# Fitting a nanobody to the strands and loops of a DUF4357 protein

A surface rich in lysines poses a mixed chemical problem, because each positive charge sits at the end of a flexible, greasy stem. The site on this target, a bacterial DUF4357 domain-containing protein, combined lysine-bearing loops and exposed backbone with aromatic and methionine side chains on nearby strands.

Target sequence: MCKTFGYFVFSKPKDTVMICDDMLYFKNIMCKRVENGFLVLKGNEVARKYYDYVSSSVKKVIENAKVDDNGILLEDMFFASASSAGSFITGNSVNGLISWKNKSGINLKELI

Starting nanobody sequence: EVQLVESGGGLVQAGGSLRLSCVASGITLRGNFVAWYRQPPGNERDWVATIIRSLTFYADSVKGRFTVSRDNAKNTLYLQMNSLEPEDTATYYCWDNYYDIWGQGTLVTVSS

Modelled complex:
Amino acid sequence: MCKTFGYFVFSKPKDTVMICDDMLYFKNIMCKRVENGFLVLKGNEVARKYYDYVSSSVKKVIENAKVDDNGILLEDMFFASASSAGSFITGNSVNGLISWKNKSGINLKELI
Amino acid sequence: EVQLVESGGGLVQAGGSLRLSCVASGITLRGNFVAWYRQPPGNERDWVATIIRSLTFYADSVKGRFTVSRDNAKNTLYLQMNSLEPEDTATYYCWDNYYDIWGQGTLVTVSS
Repeated sequence: MCKTFGYFVFSKPKDTVMICDDMLYFKNIMCKRVENGFLVLKGNEVARKYYDYVSSSVKKVIENAKVDDNGILLEDMFFASASSAGSFITGNSVNGLISWKNKSGINLKELI
Repeated sequence: EVQLVESGGGLVQAGGSLRLSCVASGITLRGNFVAWYRQPPGNERDWVATIIRSLTFYADSVKGRFTVSRDNAKNTLYLQMNSLEPEDTATYYCWDNYYDIWGQGTLVTVSS
């Protein structure tokens, strides 16, 4: 896993520092908050059936996703919003700001 | 019906040990994000420990003394509390991230 924020800043240029405490959790799924969005990590189980009201943009992401026969994601997947990431893993519409939480259960809404 | 039921609380002398249980029904805890919180008398609810898949996280005040674990065959979350101090006196709650449900709590009283 990553170094703590303060130590890493001293060892590398400021604009290239990766912050380890940006991990988010929902159900048994882990994603990483990155500068421009959310990265659902490979090895996570994702939904294989989606409700019809799921947006066409999420459906395009699903069509391009590399998933094994057990529904396990084979590569990291980027999402511009927390809600899209949540919809991808559940197959349903979700409010990403209250669904994704840090390790101590604090909603994403309170972290941004 | 989805339900979490805590048990194992009681009166214990400082320096003693206690194991709390949280039995889930209506859901499978498996690899889910599940956590222990505690509410000291007259105070707000504080985060204690989290388990997600095989990863565990602890509040600084309990690190090294408390251990969270899960028995998937029994659908049960545990909190092993060692070296108890009077400051650990609280009602302990388990919480499931996905369903956003709490148990009723189990009271732990640590006498000096």

All structures and outcomes here were computed, and none was checked by experiment. Residues are numbered sequentially along each chain, without an antibody numbering scheme. Each candidate carried several swaps in the binder and was compared with the current lead, initially the starting nanobody.

## The aromatic patch and its neighboring lysines

The first candidate was Phe33Gln + Thr50Glu + Trp95Thr, with a swap in each of the binder's recognition loops, CDR1, CDR2 and CDR3. Phe33 lay against target Tyr25, Lys103 and Gly105 and shared a backbone hydrogen bond with Lys27. Thr50 hydrogen-bonded to the backbone of target Lys103, while Trp95 rested on target Lys101 and Gly105. Predicted binding weakened greatly, and no reliable arrangement of the complex emerged. Losing two aromatic side chains may have hollowed out the interface.

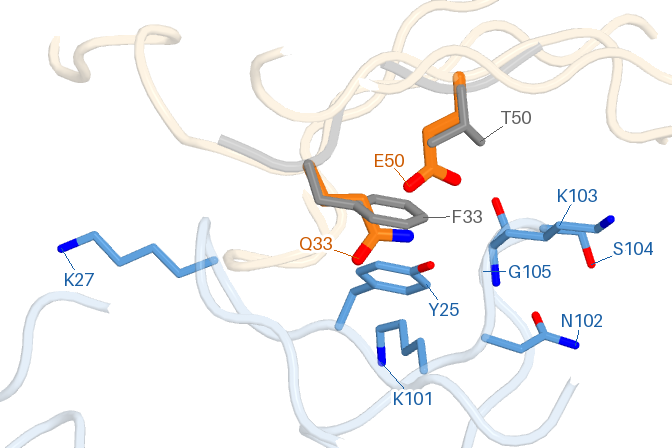
Phe33Gln + Thr50Glu is overlaid on the earlier pose, with old side chains in gray, new ones in orange and target residues, including Tyr25, Lys27 and Lys103, in blue. In every panel, a dashed line is a polar contact in that particular model; the text counts only contacts that most of the models share.

Next came Ser54Gly + Asn97Asp + Tyr98Phe. Ser54 in CDR2 had no consistent partner, while in CDR3 Asn97 touched target Lys101 and Tyr98 lay against target Phe26 and Lys27. Introducing these swaps raised the predicted affinity, and all three were carried forward in the current lead.

Asp97 kept the contact with target Lys101, adding a salt bridge to it and a hydrogen bond to the Lys27 backbone. Phe98 rested on target Lys27 and Asn28 and hydrogen-bonded to Lys27 through its own backbone, while binder Trp95 lost touch with target Gly105. Pairing a carboxylate with a lysine was a plausible source of the gain, although no swap was tested alone.

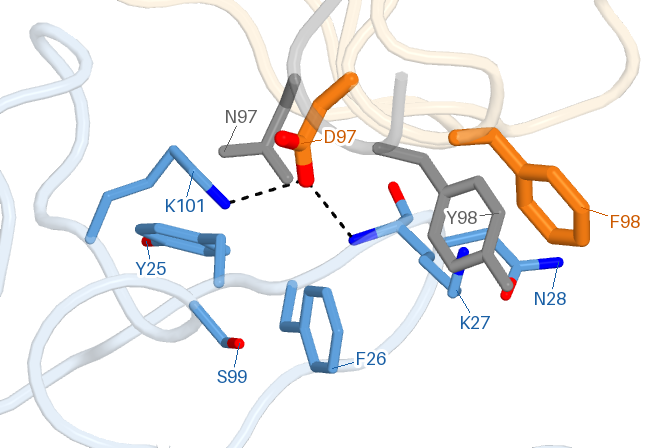
Asn97Asp + Tyr98Phe is shown with target Phe26, Lys27, Asn28 and Lys101.

Gly31Phe + Phe57Trp + Phe98Leu changed a glycine that grazed target Asn28, a CDR2 ring lying on target Tyr25 and Lys103, and the CDR3 ring beside target Lys27. Modelled binding after these swaps was sharply reduced. The nanobody could not be placed with confidence, so crowding by the larger side chains at 31 and 57 remained only a possibility.

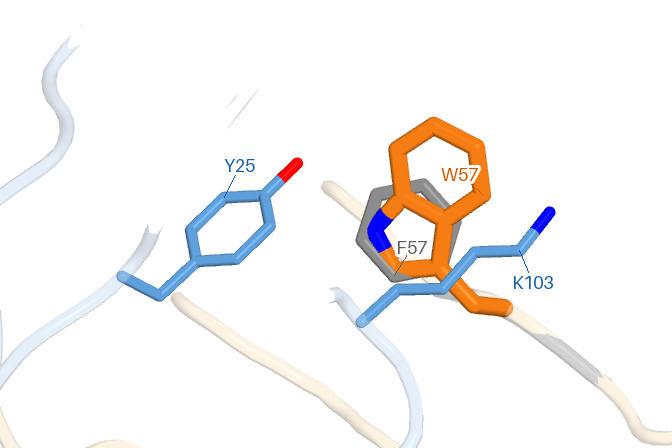
Phe57Trp is overlaid on the earlier pose beside target Tyr25 and Lys103.

In Arg30Leu + Phe33Tyr + Phe98Val, the outgoing CDR1 arginine had formed a salt bridge with target Glu45. Phe33 had touched target Tyr25, Lys101, Lys103 and Gly105, and Phe98 had covered target Lys27 and Asn28. Carrying these swaps, the computed complex appeared far less stable than the current lead. Leucine could not replace the charge pair, and the added tyrosine hydroxyl may have lacked room.

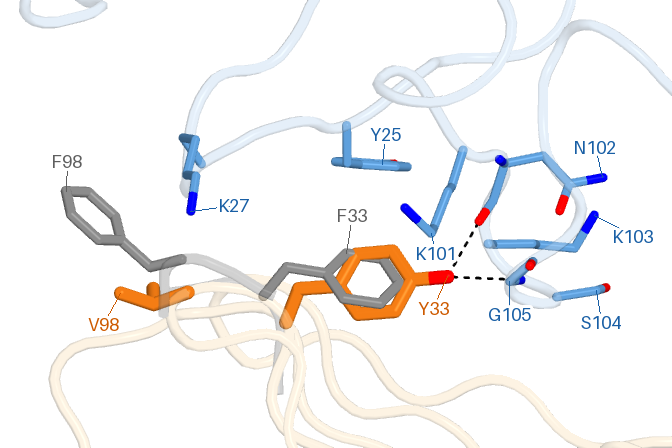
Phe33Tyr + Phe98Val is shown with target Tyr25, Lys27, Lys101 and Lys103.

## Hydrogen bonds to the target backbone

Arg53His + Leu55Val + Asp97Trp involved both CDR2 and CDR3. Arg53 hydrogen-bonded to target Asn44 and the Asn28 backbone and, like Leu55, touched target Met30, while Asp97 paired with target Lys101. This variant was predicted to be a severely impaired binder. Histidine probably lacked arginine's reach, and tryptophan offered bulk where a small anion had met a positive charge.

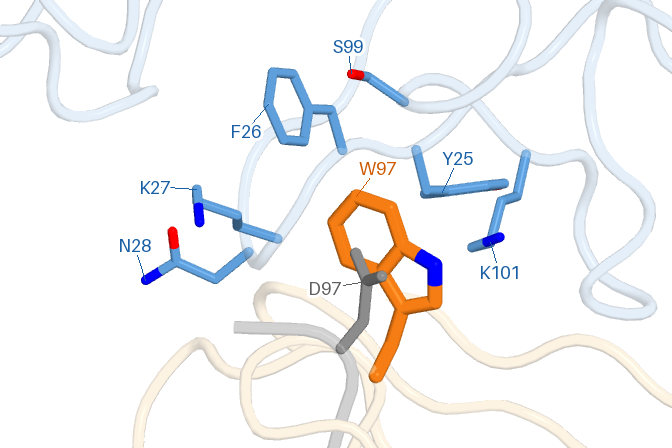
Asp97Trp is shown with target Phe26, Lys27 and Lys101.

Phe33Asp + Thr50Trp + Phe98Asp put acids in place of the rings on target Tyr25 and Lys27, and tryptophan in place of the threonine bonded to the target's Lys103 backbone. The expected strength of binding shrank drastically. Nearby lysines do not guarantee that an acid will fit: a carboxylate is costly to strip of water unless it meets a partner at the right distance and angle, which may not have happened here.

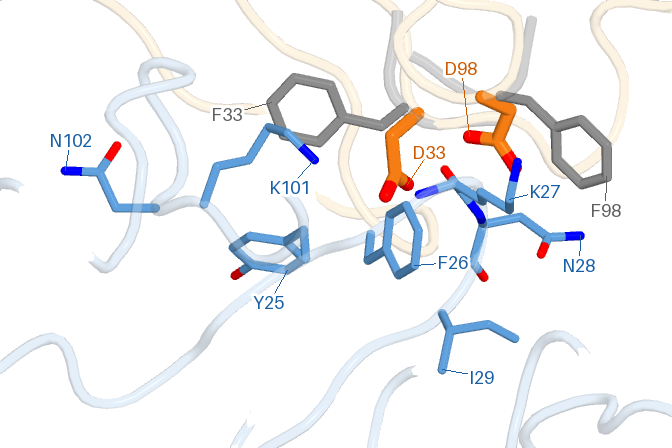
Phe33Asp + Phe98Asp is overlaid on the earlier pose near target Tyr25, Lys27 and Lys101.

With Asn32Trp + Phe57Leu + Phe98Leu, the binder exchanged an asparagine that skimmed target Lys27 and Asn28, the ring on target Tyr25 and Lys103, and the ring on Lys27 and Asn28. Predicted binding was much weaker than for the current lead. Leucine preserved greasiness but perhaps not the flat shape these surfaces suited, and the new tryptophan could also have interfered.

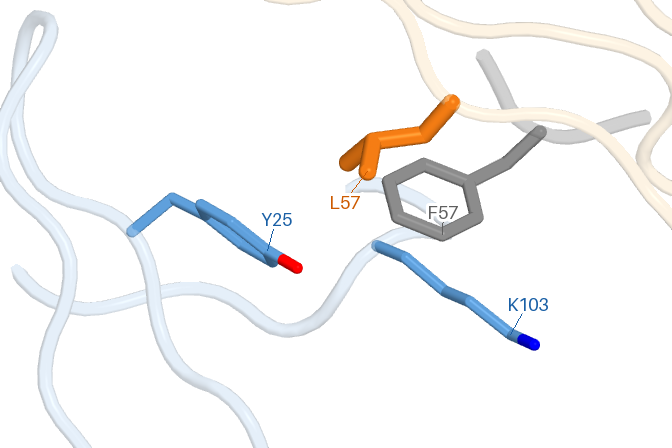
Phe57Leu is shown with target Tyr25 and Lys103.

Thr50Asn + Arg53Ile + Phe98Ala altered the side chains bonded to the target backbone at Lys103 and Asn28, along with the ring over target Lys27. Introducing it lowered the computed affinity steeply. Isoleucine has no side-chain hydrogen-bond donor and alanine covers little surface, so polar and nonpolar contacts probably suffered together.

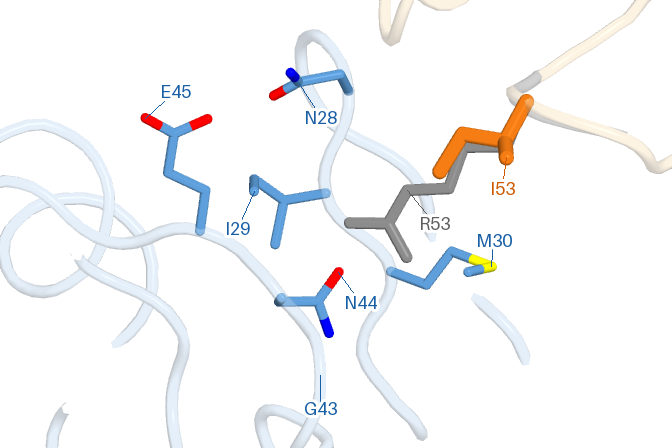
Arg53Ile is overlaid on the earlier pose near target Asn28, Met30 and Asn44.

## Around target Tyr25 and Lys27

Arg30Asp + Phe33Met + Asp97Asn changed the partners of target Glu45, Tyr25 and Lys101, respectively. Binding after these swaps was predicted to be greatly reduced. The likely costs included an acid facing another acid and a neutral amide facing the lysine. Asn97 had been compatible with a bound structure in the starting design, however, so its return was unlikely to be the whole explanation.

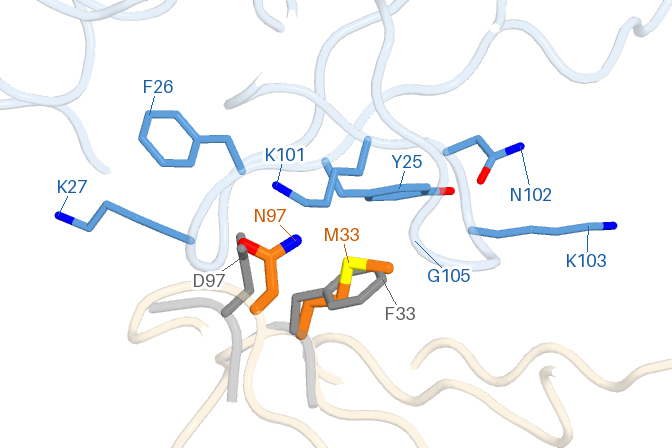
Phe33Met + Asp97Asn is shown with target Tyr25, Lys27 and Lys101.

Before Asn32Arg + Phe33Leu + Ile52Leu, Asn32 had only brushed target Lys27 and Asn28. Phe33 and Ile52 had shared target Tyr25, with Ile52 also reaching Asn28. With the swaps in place, the modelled complex looked much less stable. Even modest changes of hydrophobic shape may have spoiled the fit, and arginine brought positive charge toward a lysine.

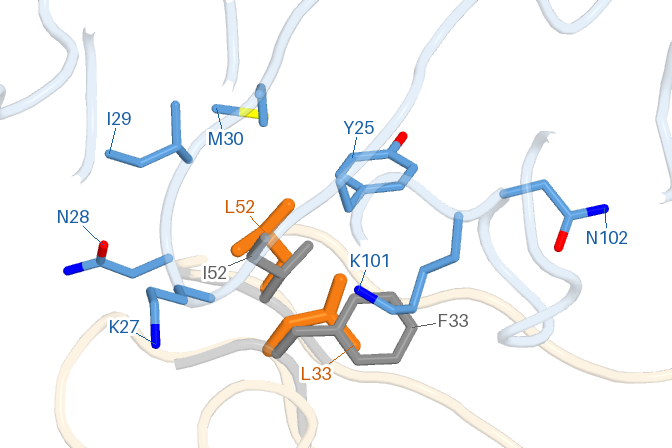
Phe33Leu + Ile52Leu is overlaid on the earlier pose near target Tyr25, Lys27 and Asn28.

Phe33Met + Thr50Ser + Phe98Glu replaced a ring on target Tyr25, the threonine at the target's Lys103 backbone and the ring on target Lys27 and Asn28. The prediction was of a far poorer binder. Serine retained a hydroxyl, which made the two lost rings the more obvious suspects, though threonine's methyl group might also have mattered.

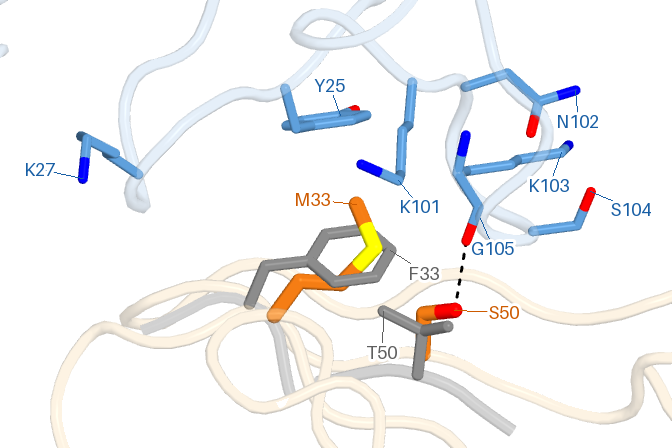
Phe33Met + Thr50Ser is shown with target Tyr25, Lys103 and Ser104.

Gly31Asn + Phe33Ala + Ile52Glu affected the glycine at the edge of target Asn28 and two hydrophobic neighbors of target Tyr25. For this candidate, the computed strength of binding fell a long way. Alanine would leave a gap and glutamate would set a charge beside it, probably depriving the tyrosine of much of its nonpolar cover.

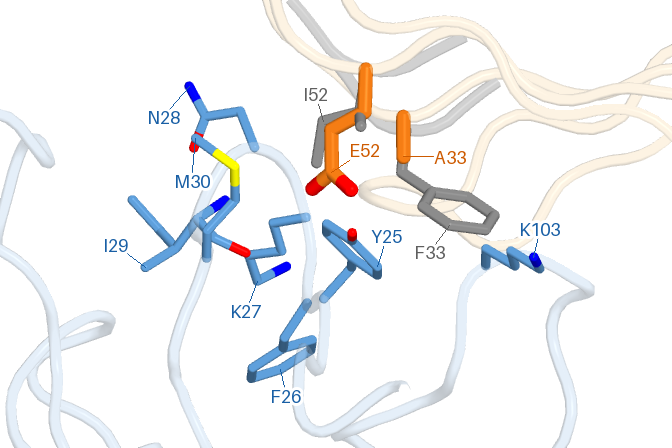
Phe33Ala + Ile52Glu is overlaid on the earlier pose near target Tyr25, Asn28 and Lys103.

Phe57Tyr + Asp97Tyr + Phe98Tyr placed tyrosines at positions that had met target Tyr25 and Lys103, Lys101, and Lys27 and Asn28, respectively. Predicted binding weakened severely relative to the current lead. Because Tyr98 had been accommodated at the start, the lost salt bridge at 97 or the extra hydroxyl at 57 seemed the likelier cause.

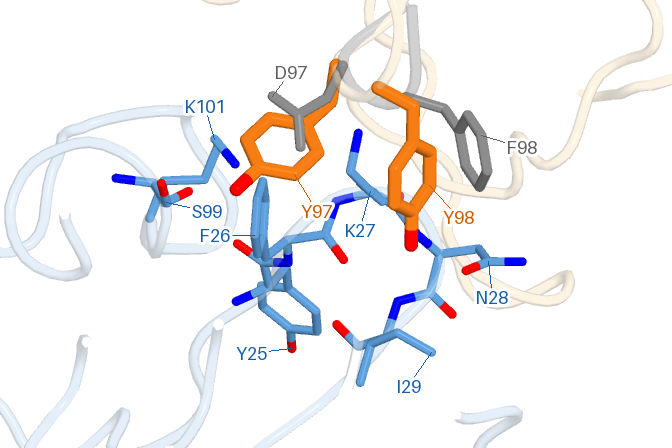
Asp97Tyr + Phe98Tyr is overlaid on the earlier pose near target Lys27, Asn28 and Lys101.

## Out toward target Glu45 and Met30

Arg30Asn + Phe33Asn + Phe57Lys exchanged the arginine paired with target Glu45 and both phenylalanines on target Tyr25 and Lys103. Introducing these swaps cut the expected affinity heavily. Polar side chains were probably poor substitutes for the rings, and the binder's new lysine may have been repelled by target Lys103.

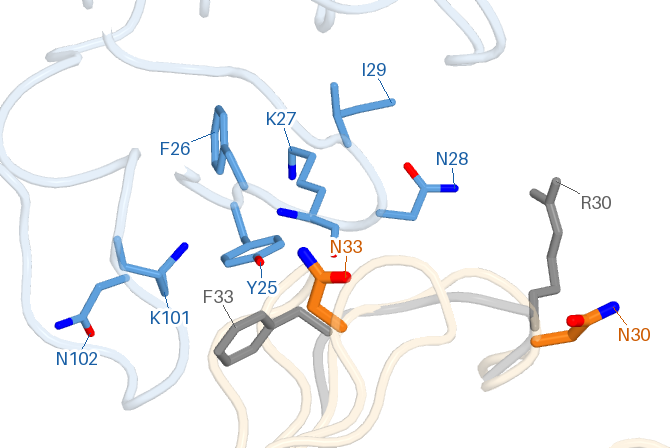
Arg30Asn + Phe33Asn is overlaid on the earlier pose near target Tyr25, Lys27 and Asn28.

In Leu29Ile + Val34Met + Leu55Tyr, neither CDR1 residue had a persistent target contact, while Leu55 in CDR2 leaned on target Met30. Modelled binding after these swaps improved, and the candidate became the current lead, with all three added to the earlier set.

Tyr55 still rested on target Met30, and binder Ile29 and Met34 gained no steady partners. Elsewhere, Phe33 lost contact with target Lys103, and Asp97 kept its salt bridge to target Lys101 but no longer nestled against it. These contacts did not readily explain the gain. Aromatic rings often sit well against methionine sulfur, which may have helped, or the other swaps may have adjusted CDR1 from within.

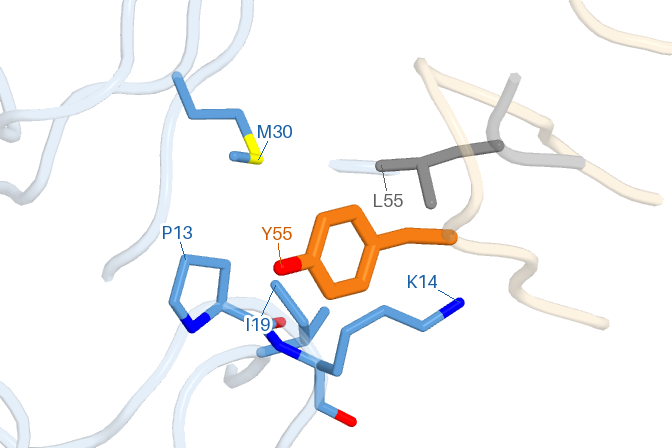
Leu55Tyr is shown with target Pro13, Lys14, Ile19 and Met30.

## The target loop carrying Lys101 and Lys103

Phe57Asn + Asp97Asn + Phe98Tyr replaced the ring on target Tyr25 and Lys103 and returned the CDR3 partners of target Lys101 and Lys27 to their starting identities. Carrying these swaps, the predicted complex appeared far less stable. The original CDR3 pair had once supported a defined complex and now none was found, which cast suspicion on Phe57Asn without isolating it.

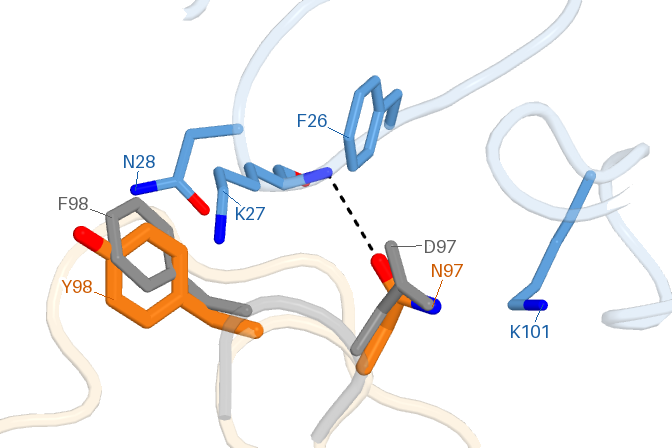
Asp97Asn + Phe98Tyr is shown with target Phe26, Lys27, Asn28 and Lys101.

Ile52Pro + Phe57Gly + Asp97Leu changed two CDR2 residues lying on target Tyr25 and the acid that engaged target Lys101 and the Lys27 backbone. This variant was computed to be a greatly impaired binder. Besides the lost side-chain interactions, proline's rigidity and glycine's flexibility could have distorted CDR2.

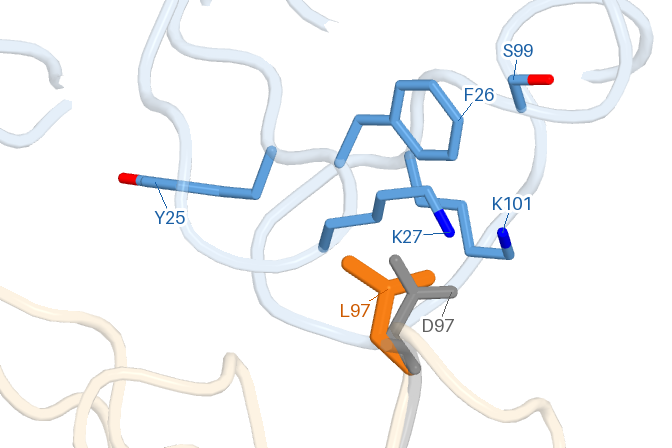
Asp97Leu is overlaid on the earlier pose near target Lys27 and Lys101.

Before Gly31Met + Phe33Met + Arg53Ser, Gly31 had lightly touched target Asn28, Phe33 had covered target Tyr25 and Lys101, and Arg53 had bridged target Asn28 and Asn44. The predicted strength of binding dropped sharply. Serine was probably too short to span those asparagines, and a flexible methionine may have been a poor mimic of the ring.

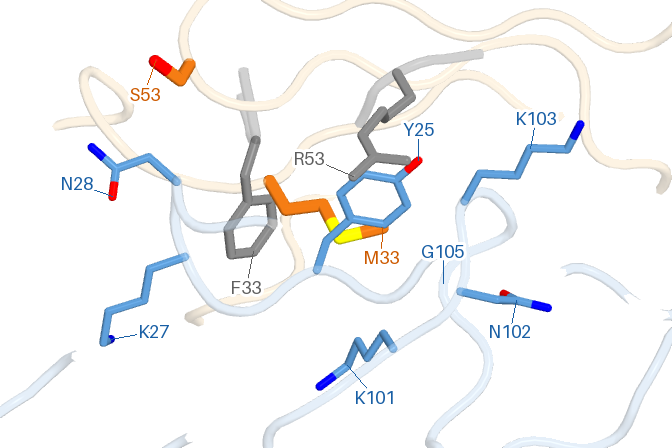
Phe33Met + Arg53Ser is shown with target Tyr25, Asn28 and Lys101.

Phe33His + Thr50Ile + Tyr55Ile altered the ring on target Tyr25 and Lys101, the hydroxyl bonded to the target's Lys103 backbone and the ring on target Met30. Modelled binding was far weaker than for the current lead. Isoleucine branches like threonine but cannot make its side-chain hydrogen bond, and histidine may have been too polar for position 33.

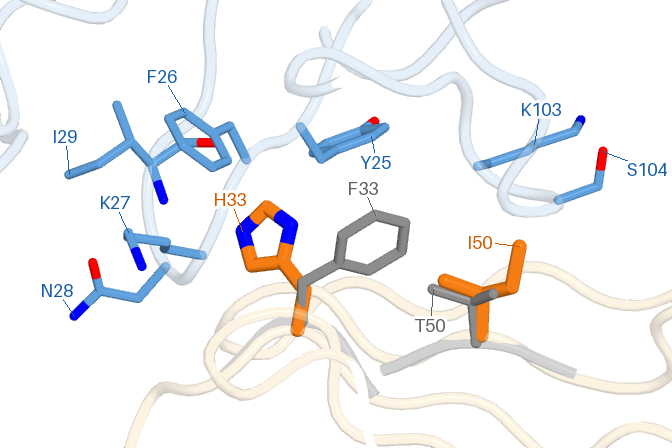
Phe33His + Thr50Ile is overlaid on the earlier pose near target Tyr25, Lys27 and Lys103.

## The interface as a whole

The best design overall carried Leu29Ile + Val34Met + Ser54Gly + Leu55Tyr + Asn97Asp + Tyr98Phe. It was predicted to bind far better than the starting nanobody, although confidence in its modelled interface was only moderate.

Final nanobody sequence: EVQLVESGGGLVQAGGSLRLSCVASGITIRGNFMAWYRQPPGNERDWVATIIRGYTFYADSVKGRFTVSRDNAKNTLYLQMNSLEPEDTATYYCWDDFYDIWGQGTLVTVSS

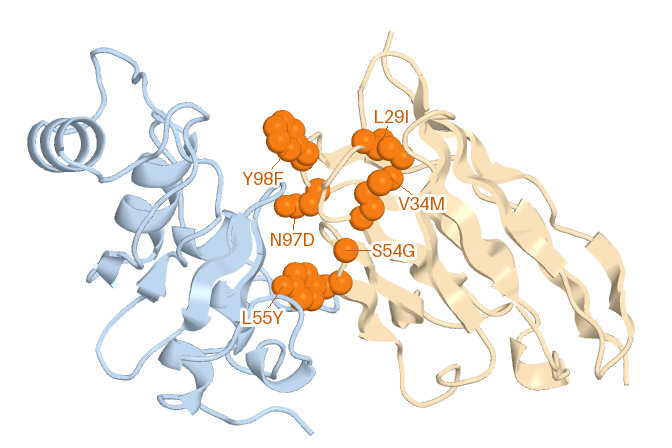
The whole final complex is shown with the target in pale blue, the binder in pale orange and the side chains that differ from the start as orange spheres.

The predictions favored a binder that surrounded target Tyr25 with the nonpolar side chains of Phe33, Ile52 and Phe57, and that laid aromatic rings against the lysines. Binder Trp95 and Phe33 met target Lys101, framework Trp47 and Phe57 met target Lys103, and Phe98 met target Lys27. At binder position 55, tyrosine was the favored neighbor of target Met30, though it arrived with two other swaps.

Polar groups were favored where they had specific partners. The hydroxyls of binder Thr50 and framework Tyr37 reached the target backbone at Lys103 and Ser104, the long Arg53 spanned target Asn28 and Asn44, and the short acid Asp97 joined target Lys101 to the Lys27 backbone. The two framework residues were never varied.

The predictions argued against trading the central rings for smaller or polar side chains, placing bulk at 50 or 97, shortening Arg53, or adding acids merely because lysines were near. Every candidate that changed binder Phe33, Thr50, Ile52, Arg53 or Phe57 fared far worse, although swaps always came in groups and individual costs remained uncertain. The favored course was to preserve that core, give target Lys101 a well-placed carboxylate and explore the positions around it.